Student: A lone phenylalanine stands out among the leucines and valines of this site on U-box domain-containing protein 44-like, from Pentapetalae.

The target sequence is: MELTDHNKESLFDGGVLAPLLHLFLHNDLQVKTVATKALRNLSSLKTNGLEMIRQRAVRPLLDLLFHHSIHTSSLWEDVAAIIMQLAASTISQDAQTPVLLLDSDDDVFNLFPLVSVTQPGVQQNIIQTFYVLCQSPSSSHIRTKLNQV

The starting minibinder is: SDEIDEAFKKAKKKGDAELFDKLEKHYYKLEDNYEELEEEIEELEELIEEEEKKGKDKKKLKKLKKKKKEKKEEADILLGAIENIKEAVKIASN

Predicted starting complex, target first:
């Protein structure tokens, strides 16, 4: 039997990410919550996670993560889980062409307090995010920033 | 499917038609990709049945089963995303 490998690479449509990111910023909390669950499902596969990073999904996700007071704890946990899954997607990247999850020193400072929040789903995902990023060679600046805190 | 078609139509009428046009196009592409993935899984099931019947090459059988498991995981992820997009559109249409 011969299955074409290019069909495997086209099974997930990266074009859906832009409209989902727009819905994830929607005013209706229920729309926002369910769009975020769709993004969480997609990001659990490494190639989708890398594509989300390439399409600049990280910035709006981090913004929502940092300003959690305007949404439910379930939405907050889902955003934290997406960030962790994106971090995991970068861990096996070739050192010659690394994909960076965090492109600002301020992002490290804003993420760090979340390791001590009382919501366990958020806390655990952010701890795991730092653990994963500190193992990656492309993330040496994160280890430097954590030493400064 | 008539329910999701109606939901997209309503969401477009309530505003941001360009957003929901894009989402609708890619939503149906995701459904097509899911159907294709299910066909690949059926083909793997046939190959596994043939190899079990022969009973000669356990290494090949294990490789086929691993590939099927990977394809099933991909299908579950895609189906979950499809169902969540449907729900988001239905909520937005109200």
């Amino acid at each position: 039997m011969e299955l074409t490998d290019h069909n495997k690479e086209s099974l997930f449509d990266g074009g859906v990410l832009a409209p989902l990111l727009h819905l994830f910023l929607h005013n209706d909390l229920q729309v926002k919550t369910v769009a975020t669950k769709a993004l969480r499902n997609l990001s659990s596969l490494k190639t989708n996670g890398l594509e989300m990073i390439r399409q600049r999904a990280v910035r709006p996700l981090l913004d929502l993560l940092f300003h959690h007071s305007i949404h439910t704890s379930s939405l907050w946990e889902d955003v934290a889980a997406i960030i962790m899954q994106l971090a995991a997607s970068t861990i096996s990247q070739d050192a010659q062409t690394p994909v960076l999850l965090l492109d600002s020193d301020d992002d490290v400072f804003n993420l760090f307090p979340l390791v001590s929040v009382t919501q366990p789903g958020v806390q655990q995902n952010i701890i795991q995010t730092f653990y994963v990023l500190c193992q990656s060679p492309s993330s040496s600046h994160i280890r430097t920033k954590l030493n400064q805190v | 499917s008539d329910e999701i078609d109606e939901a997209f139509k309503k969401a477009k009428k309530k505003g941001d038609a360009e957003l929901f046009d894009k989402l609708e196009k890619h939503y149906y592409k995701l459904e097509d990709n899911y159907e294709e993935l299910e066909e690949e899984i059926e083909e793997l099931e046939e190959l596994i049945e043939e190899e079990e019947k022969k009973g000669k090459d356990k290494k090949k059988l294990k490789k086929l089963k691993k590939k099927k498991k990977e394809k099933k995981e991909e299908a579950d992820i895609l189906l979950g995303a499809i169902e969540n997009i449907k729900e988001a559109v239905k909520i937005a249409s109200n």

Tutor: That is target F12, and the binder lays its second and third helices across the surrounding surface. All structures here are models, and every binding outcome is predicted from them rather than measured.

Student: The first round has N to Y at position 33 and A to Y at position 88. What do the originals do?

Tutor: Binder N33 hydrogen-bonds to the backbone of target L11, and binder A88 rests against target V34. The pair is predicted to be strongly deleterious. No reliable pose emerges, so a lost bond or crowding by either ring is only a guess.

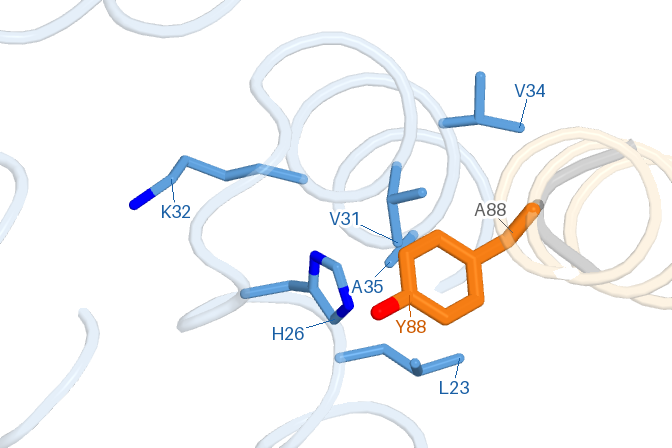
A to Y at position 88, overlaid on the earlier pose near target V31, V34 and A35, with the old side chain gray, the new orange and the target blue. Each close-up shows one of several predicted models, with close polar atoms joined by dashes; the description keeps to bonds found in a majority of the models.

Student: What about I to Y at position 91, which touches target Q30 and V31?

Tutor: That gives a better predicted binder, and the new incumbent. The tyrosine lies against target Q30 and V34. Its broad ring probably covers this partly polar, partly greasy patch more fully.

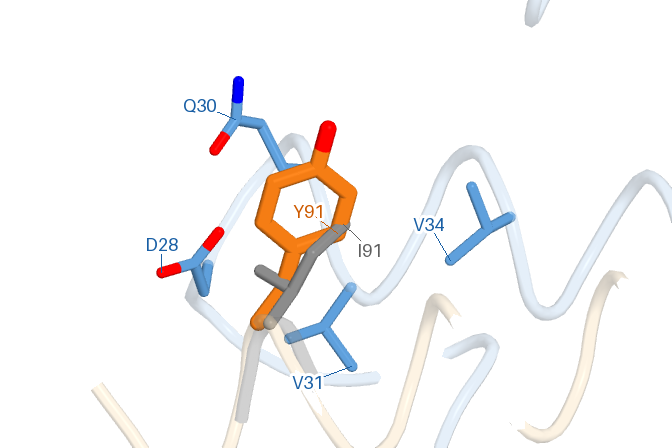
I to Y at position 91, beside target Q30, V31 and V34.

Student: Next come L to E at position 30, which contacts target V16, and Y to H at position 91, on target Q30 and V34.

Tutor: The variant is a far poorer predicted binder, with no trustworthy placement. A carboxylate may be unwelcome beside valine and near target D13, but the smaller, more polar histidine could also be responsible.

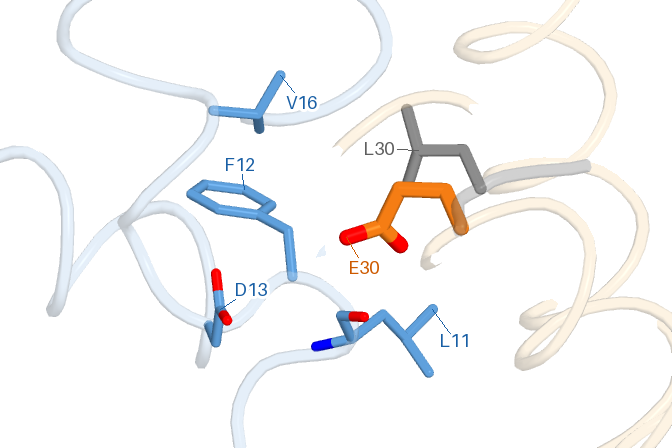
L to E at position 30, near target F12, D13 and V16.

Student: And L to G at position 30, with A to M at position 92?

Tutor: The leucine leans on target V16, while the alanine only grazes target V31. These substitutions are predicted to be highly deleterious, and the pose is uncertain. Glycine removes a hydrophobic side chain and tends to loosen helices, though methionine might also crowd the interface.

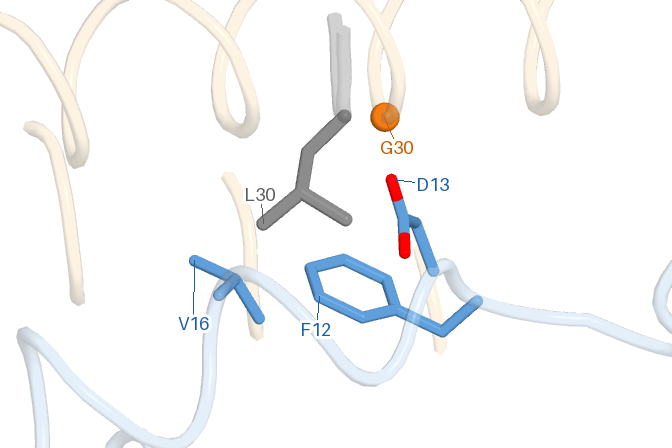
L to G at position 30, near target F12, D13 and V16.

Student: How about L to V at position 23 and N to L at position 33?

Tutor: In the incumbent, that leucine touches target P19, and the asparagine bonds to the backbone of target S10 and L11. The result is a much poorer predicted binder. The valine meets target L23 instead, and binder L33 still touches target S10 and L11 but cannot hydrogen-bond through its side chain. Either change could matter.

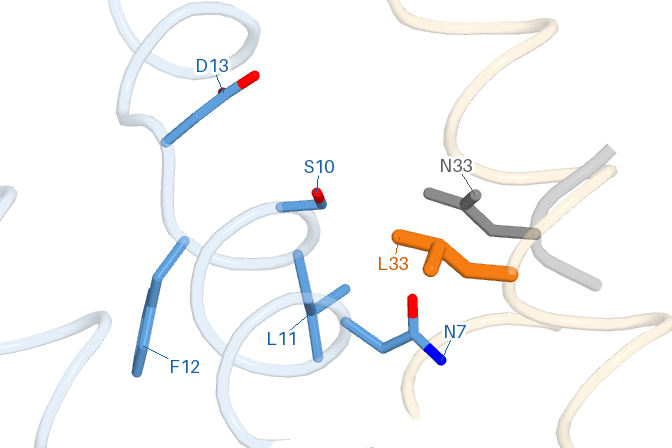
N to L at position 33, beside target S10 and L11.

Student: The next round takes H to Y at position 26 and N to G at position 84.

Tutor: Binder H26 hydrogen-bonds to target D13 and nestles against G15 and V16 there; binder N84 touches target K37 and A38. The prediction is strongly deleterious, with no dependable pose. Tyrosine may fit the histidine's niche badly, or glycine may weaken the third helix.

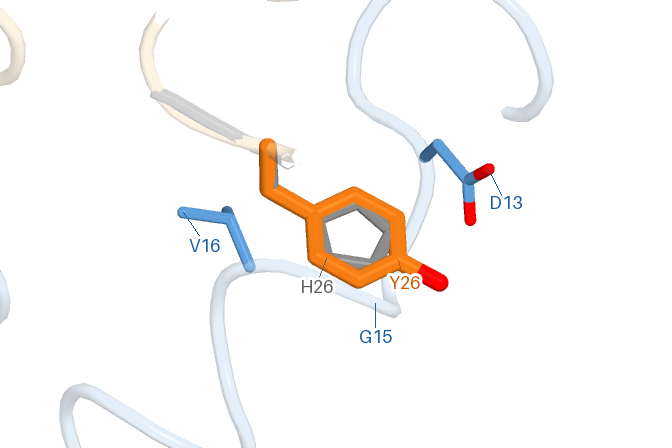
H to Y at position 26, near target D13, G15 and V16.

Student: Suppose we take H to W at position 26, the partner of target D13, and I to N at position 77, which contacts target F12 and N41?

Tutor: Predicted binding is far poorer. Tryptophan touches target L11, G15 and V16 but loses the bond to D13. The asparagine bonds to target S44 and leaves F12. That new bond apparently cannot repay the losses.

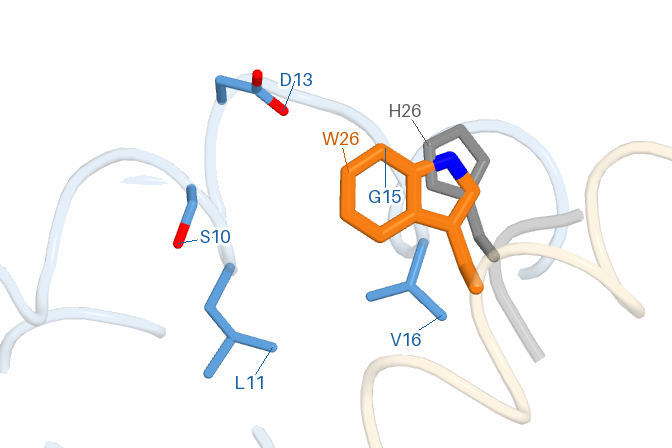
H to W at position 26, among target L11, D13, G15 and V16.

Student: Then K to L at position 67 and E to I at position 74?

Tutor: The lysine has no lasting target contact, and the glutamate sits against target L11 and F12. This pair is predicted to be beneficial and is carried forward. Binder L67 reaches target M1 and E2, while binder I74 meets target K8, F12 and L45. Replacing charges with hydrocarbon plausibly suits this largely greasy surface, though their shares cannot be separated.

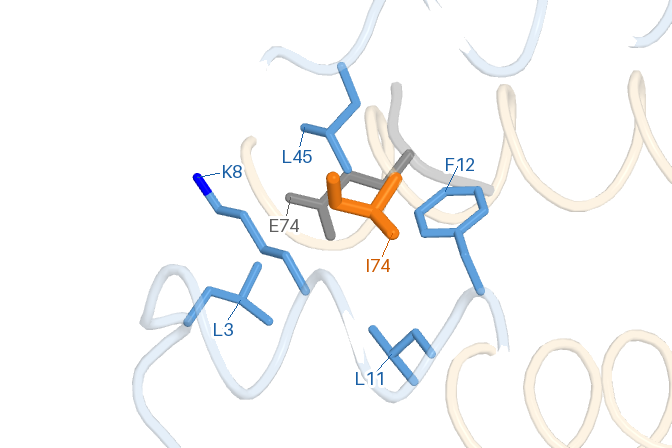
E to I at position 74, near target K8, L11, F12 and L45.

Student: What happens with L to K at position 19 and G to S at position 80?

Tutor: The leucine spans target P19, H22 and L23, and the glycine just brushes target N41. Together they make a poorer predicted binder. Serine now contacts target N41, but lysine keeps only target H22, suggesting a loss of hydrophobic cover.

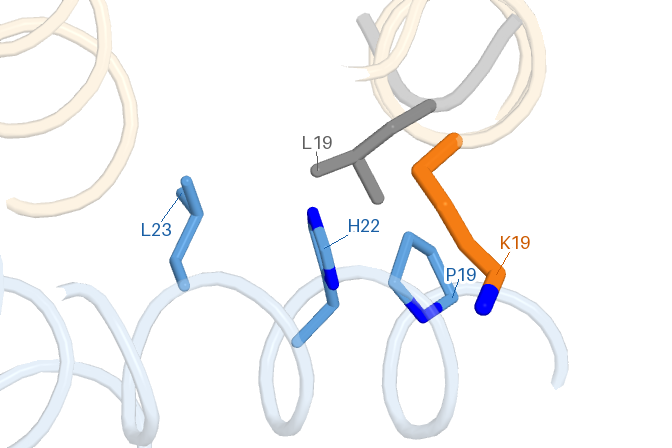
L to K at position 19, beside target P19, H22 and L23.

Student: Now E to A at position 40 and Y to K at position 91.

Tutor: The glutamate makes no consistent contact, whereas the tyrosine now covers target Q30, V31 and V34. The round is predicted to be deleterious. Alanine also stays clear of the target, and lysine retains only target V34, so losing the ring is the likelier cause.

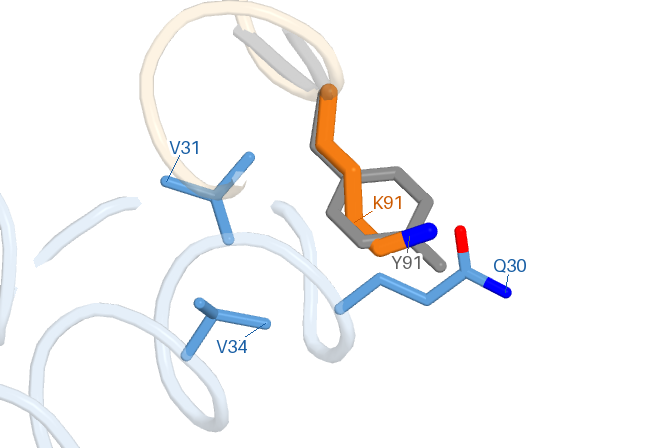
Y to K at position 91, beside target Q30, V31 and V34.

Student: And F to L at position 20, with H to M at position 26?

Tutor: The phenylalanine touches target L23; the histidine bonds to target D13 and, in this incumbent, the backbone of G15. The variant is a far poorer predicted binder and has no credible pose. Methionine cannot supply those bonds, which fits the other replacements of this histidine, but each came with a second substitution.

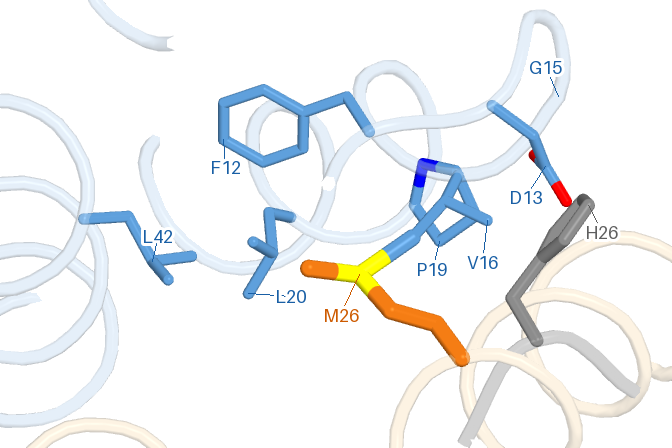
H to M at position 26, near target D13, G15 and V16.

Student: What of L to V at position 19, on target P19, H22 and L23, plus I to L at position 74, on target K8, F12 and L45?

Tutor: A better predicted binder results, and it becomes the incumbent. Valine keeps the same partners. Binder L74 gives up target K8 but touches L3, L11, F12 and L45, so its shape may fit that hydrophobic cluster better, although neither substitution is isolated.

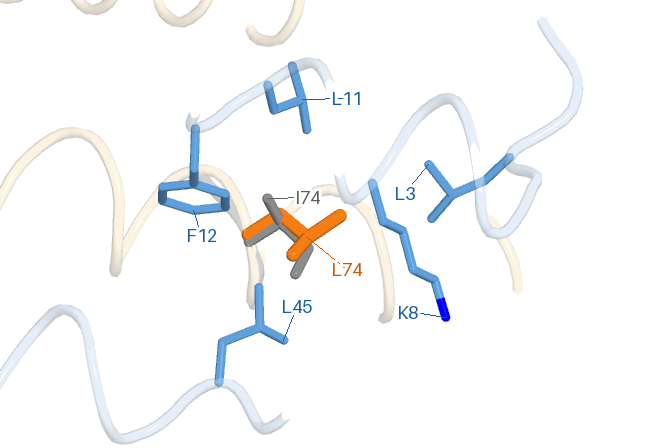
I to L at position 74, among target L3, L11, F12 and L45.

Student: Next are K to E at position 22 and E to D at position 40.

Tutor: The lysine lies along target P19, and the glutamate skims target M1. The predicted effect is deleterious. Binder E22 still touches target P19, binder D40 grazes target L3, and binder L74 loses target L3 and L11. The contacts do not reveal why that slippage occurs.

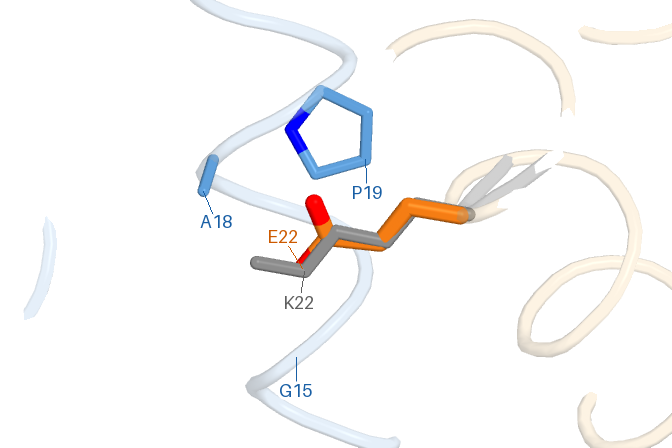
K to E at position 22, near target G15, A18 and P19.

Student: How does N to K at position 33 fare alone?

Tutor: The asparagine bonds to the backbone of target L11, and replacing it is predicted to be deleterious. Lysine touches that residue without the bond, and binder L74 and I77 lose some hydrophobic contacts. As with leucine here, the loss suggests that the short amide helps seat the binder.

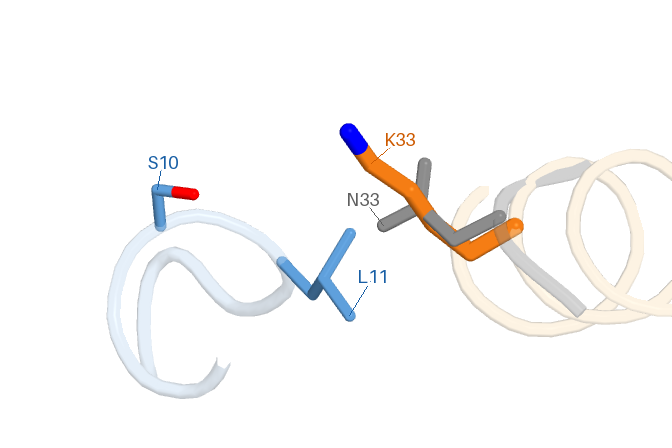
N to K at position 33, beside target S10 and L11.

Student: And K to Y at position 71, which only brushes target M1 and L3?

Tutor: That is predicted to be neutral, so the incumbent stays. The tyrosine finds no stable partner, and presumably a ring adds little without a surface to cover.

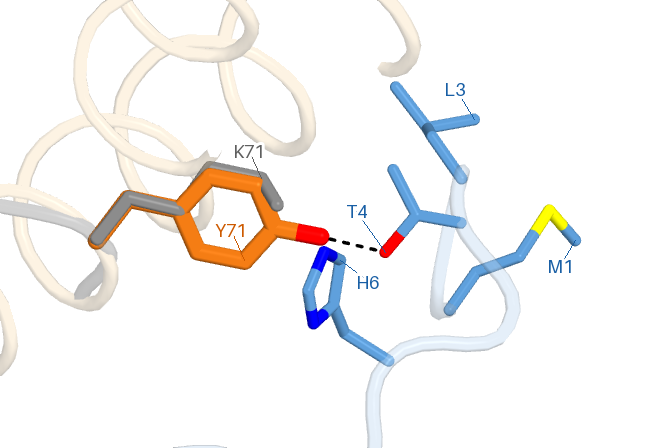
K to Y at position 71, near target M1 and L3.

Student: What about L to V at position 44 and L to I at position 78?

Tutor: The former touches target M1, the latter target L11 and F12. This yields a poorer predicted binder. Valine loses its contact, and isoleucine merely grazes target L11. Both branch close to the backbone and probably lack leucine's reach.

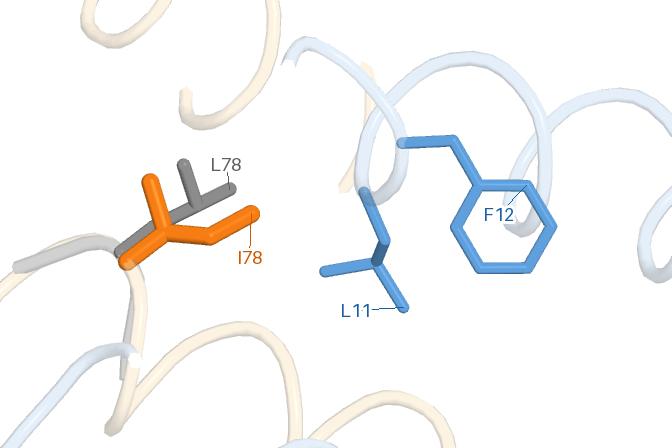
L to I at position 78, beside target L11 and F12.

Student: Which design comes out best overall?

Tutor: The one carrying V19, L67, L74 and Y91, a far better predicted binder than the start, with a confidently modelled interface.

Its sequence is: SDEIDEAFKKAKKKGDAEVFDKLEKHYYKLEDNYEELEEEIEELEELIEEEEKKGKDKKKLKKLKKLKKEKKELADILLGAIENIKEAVKYASN

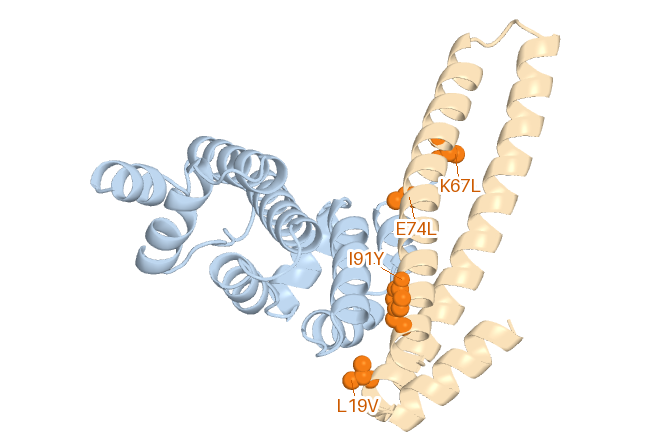
The final complex, with the target pale blue, the binder pale orange and side chains that differ from the start as orange spheres.

Student: So what does this target want?

Tutor: The predictions favor hydrophobic cover around target L3, L11, F12 and L45, supplied by binder L67, L74, I77 and L78. They also favor hydrophobic residues at binder positions 19, 23 and 30, facing target V16 and P19, and tyrosine at 91 over target Q30, V31 and V34. Binder H26 and N33 add hydrogen bonds to target D13 and the backbone of L11. The predictions argue against losing those bonds, putting charges on the greasy patches, or introducing glycine into the contact helices. Only the preferences at 33 and 91 rest on single substitutions; the others are inferred from pairs and contacts.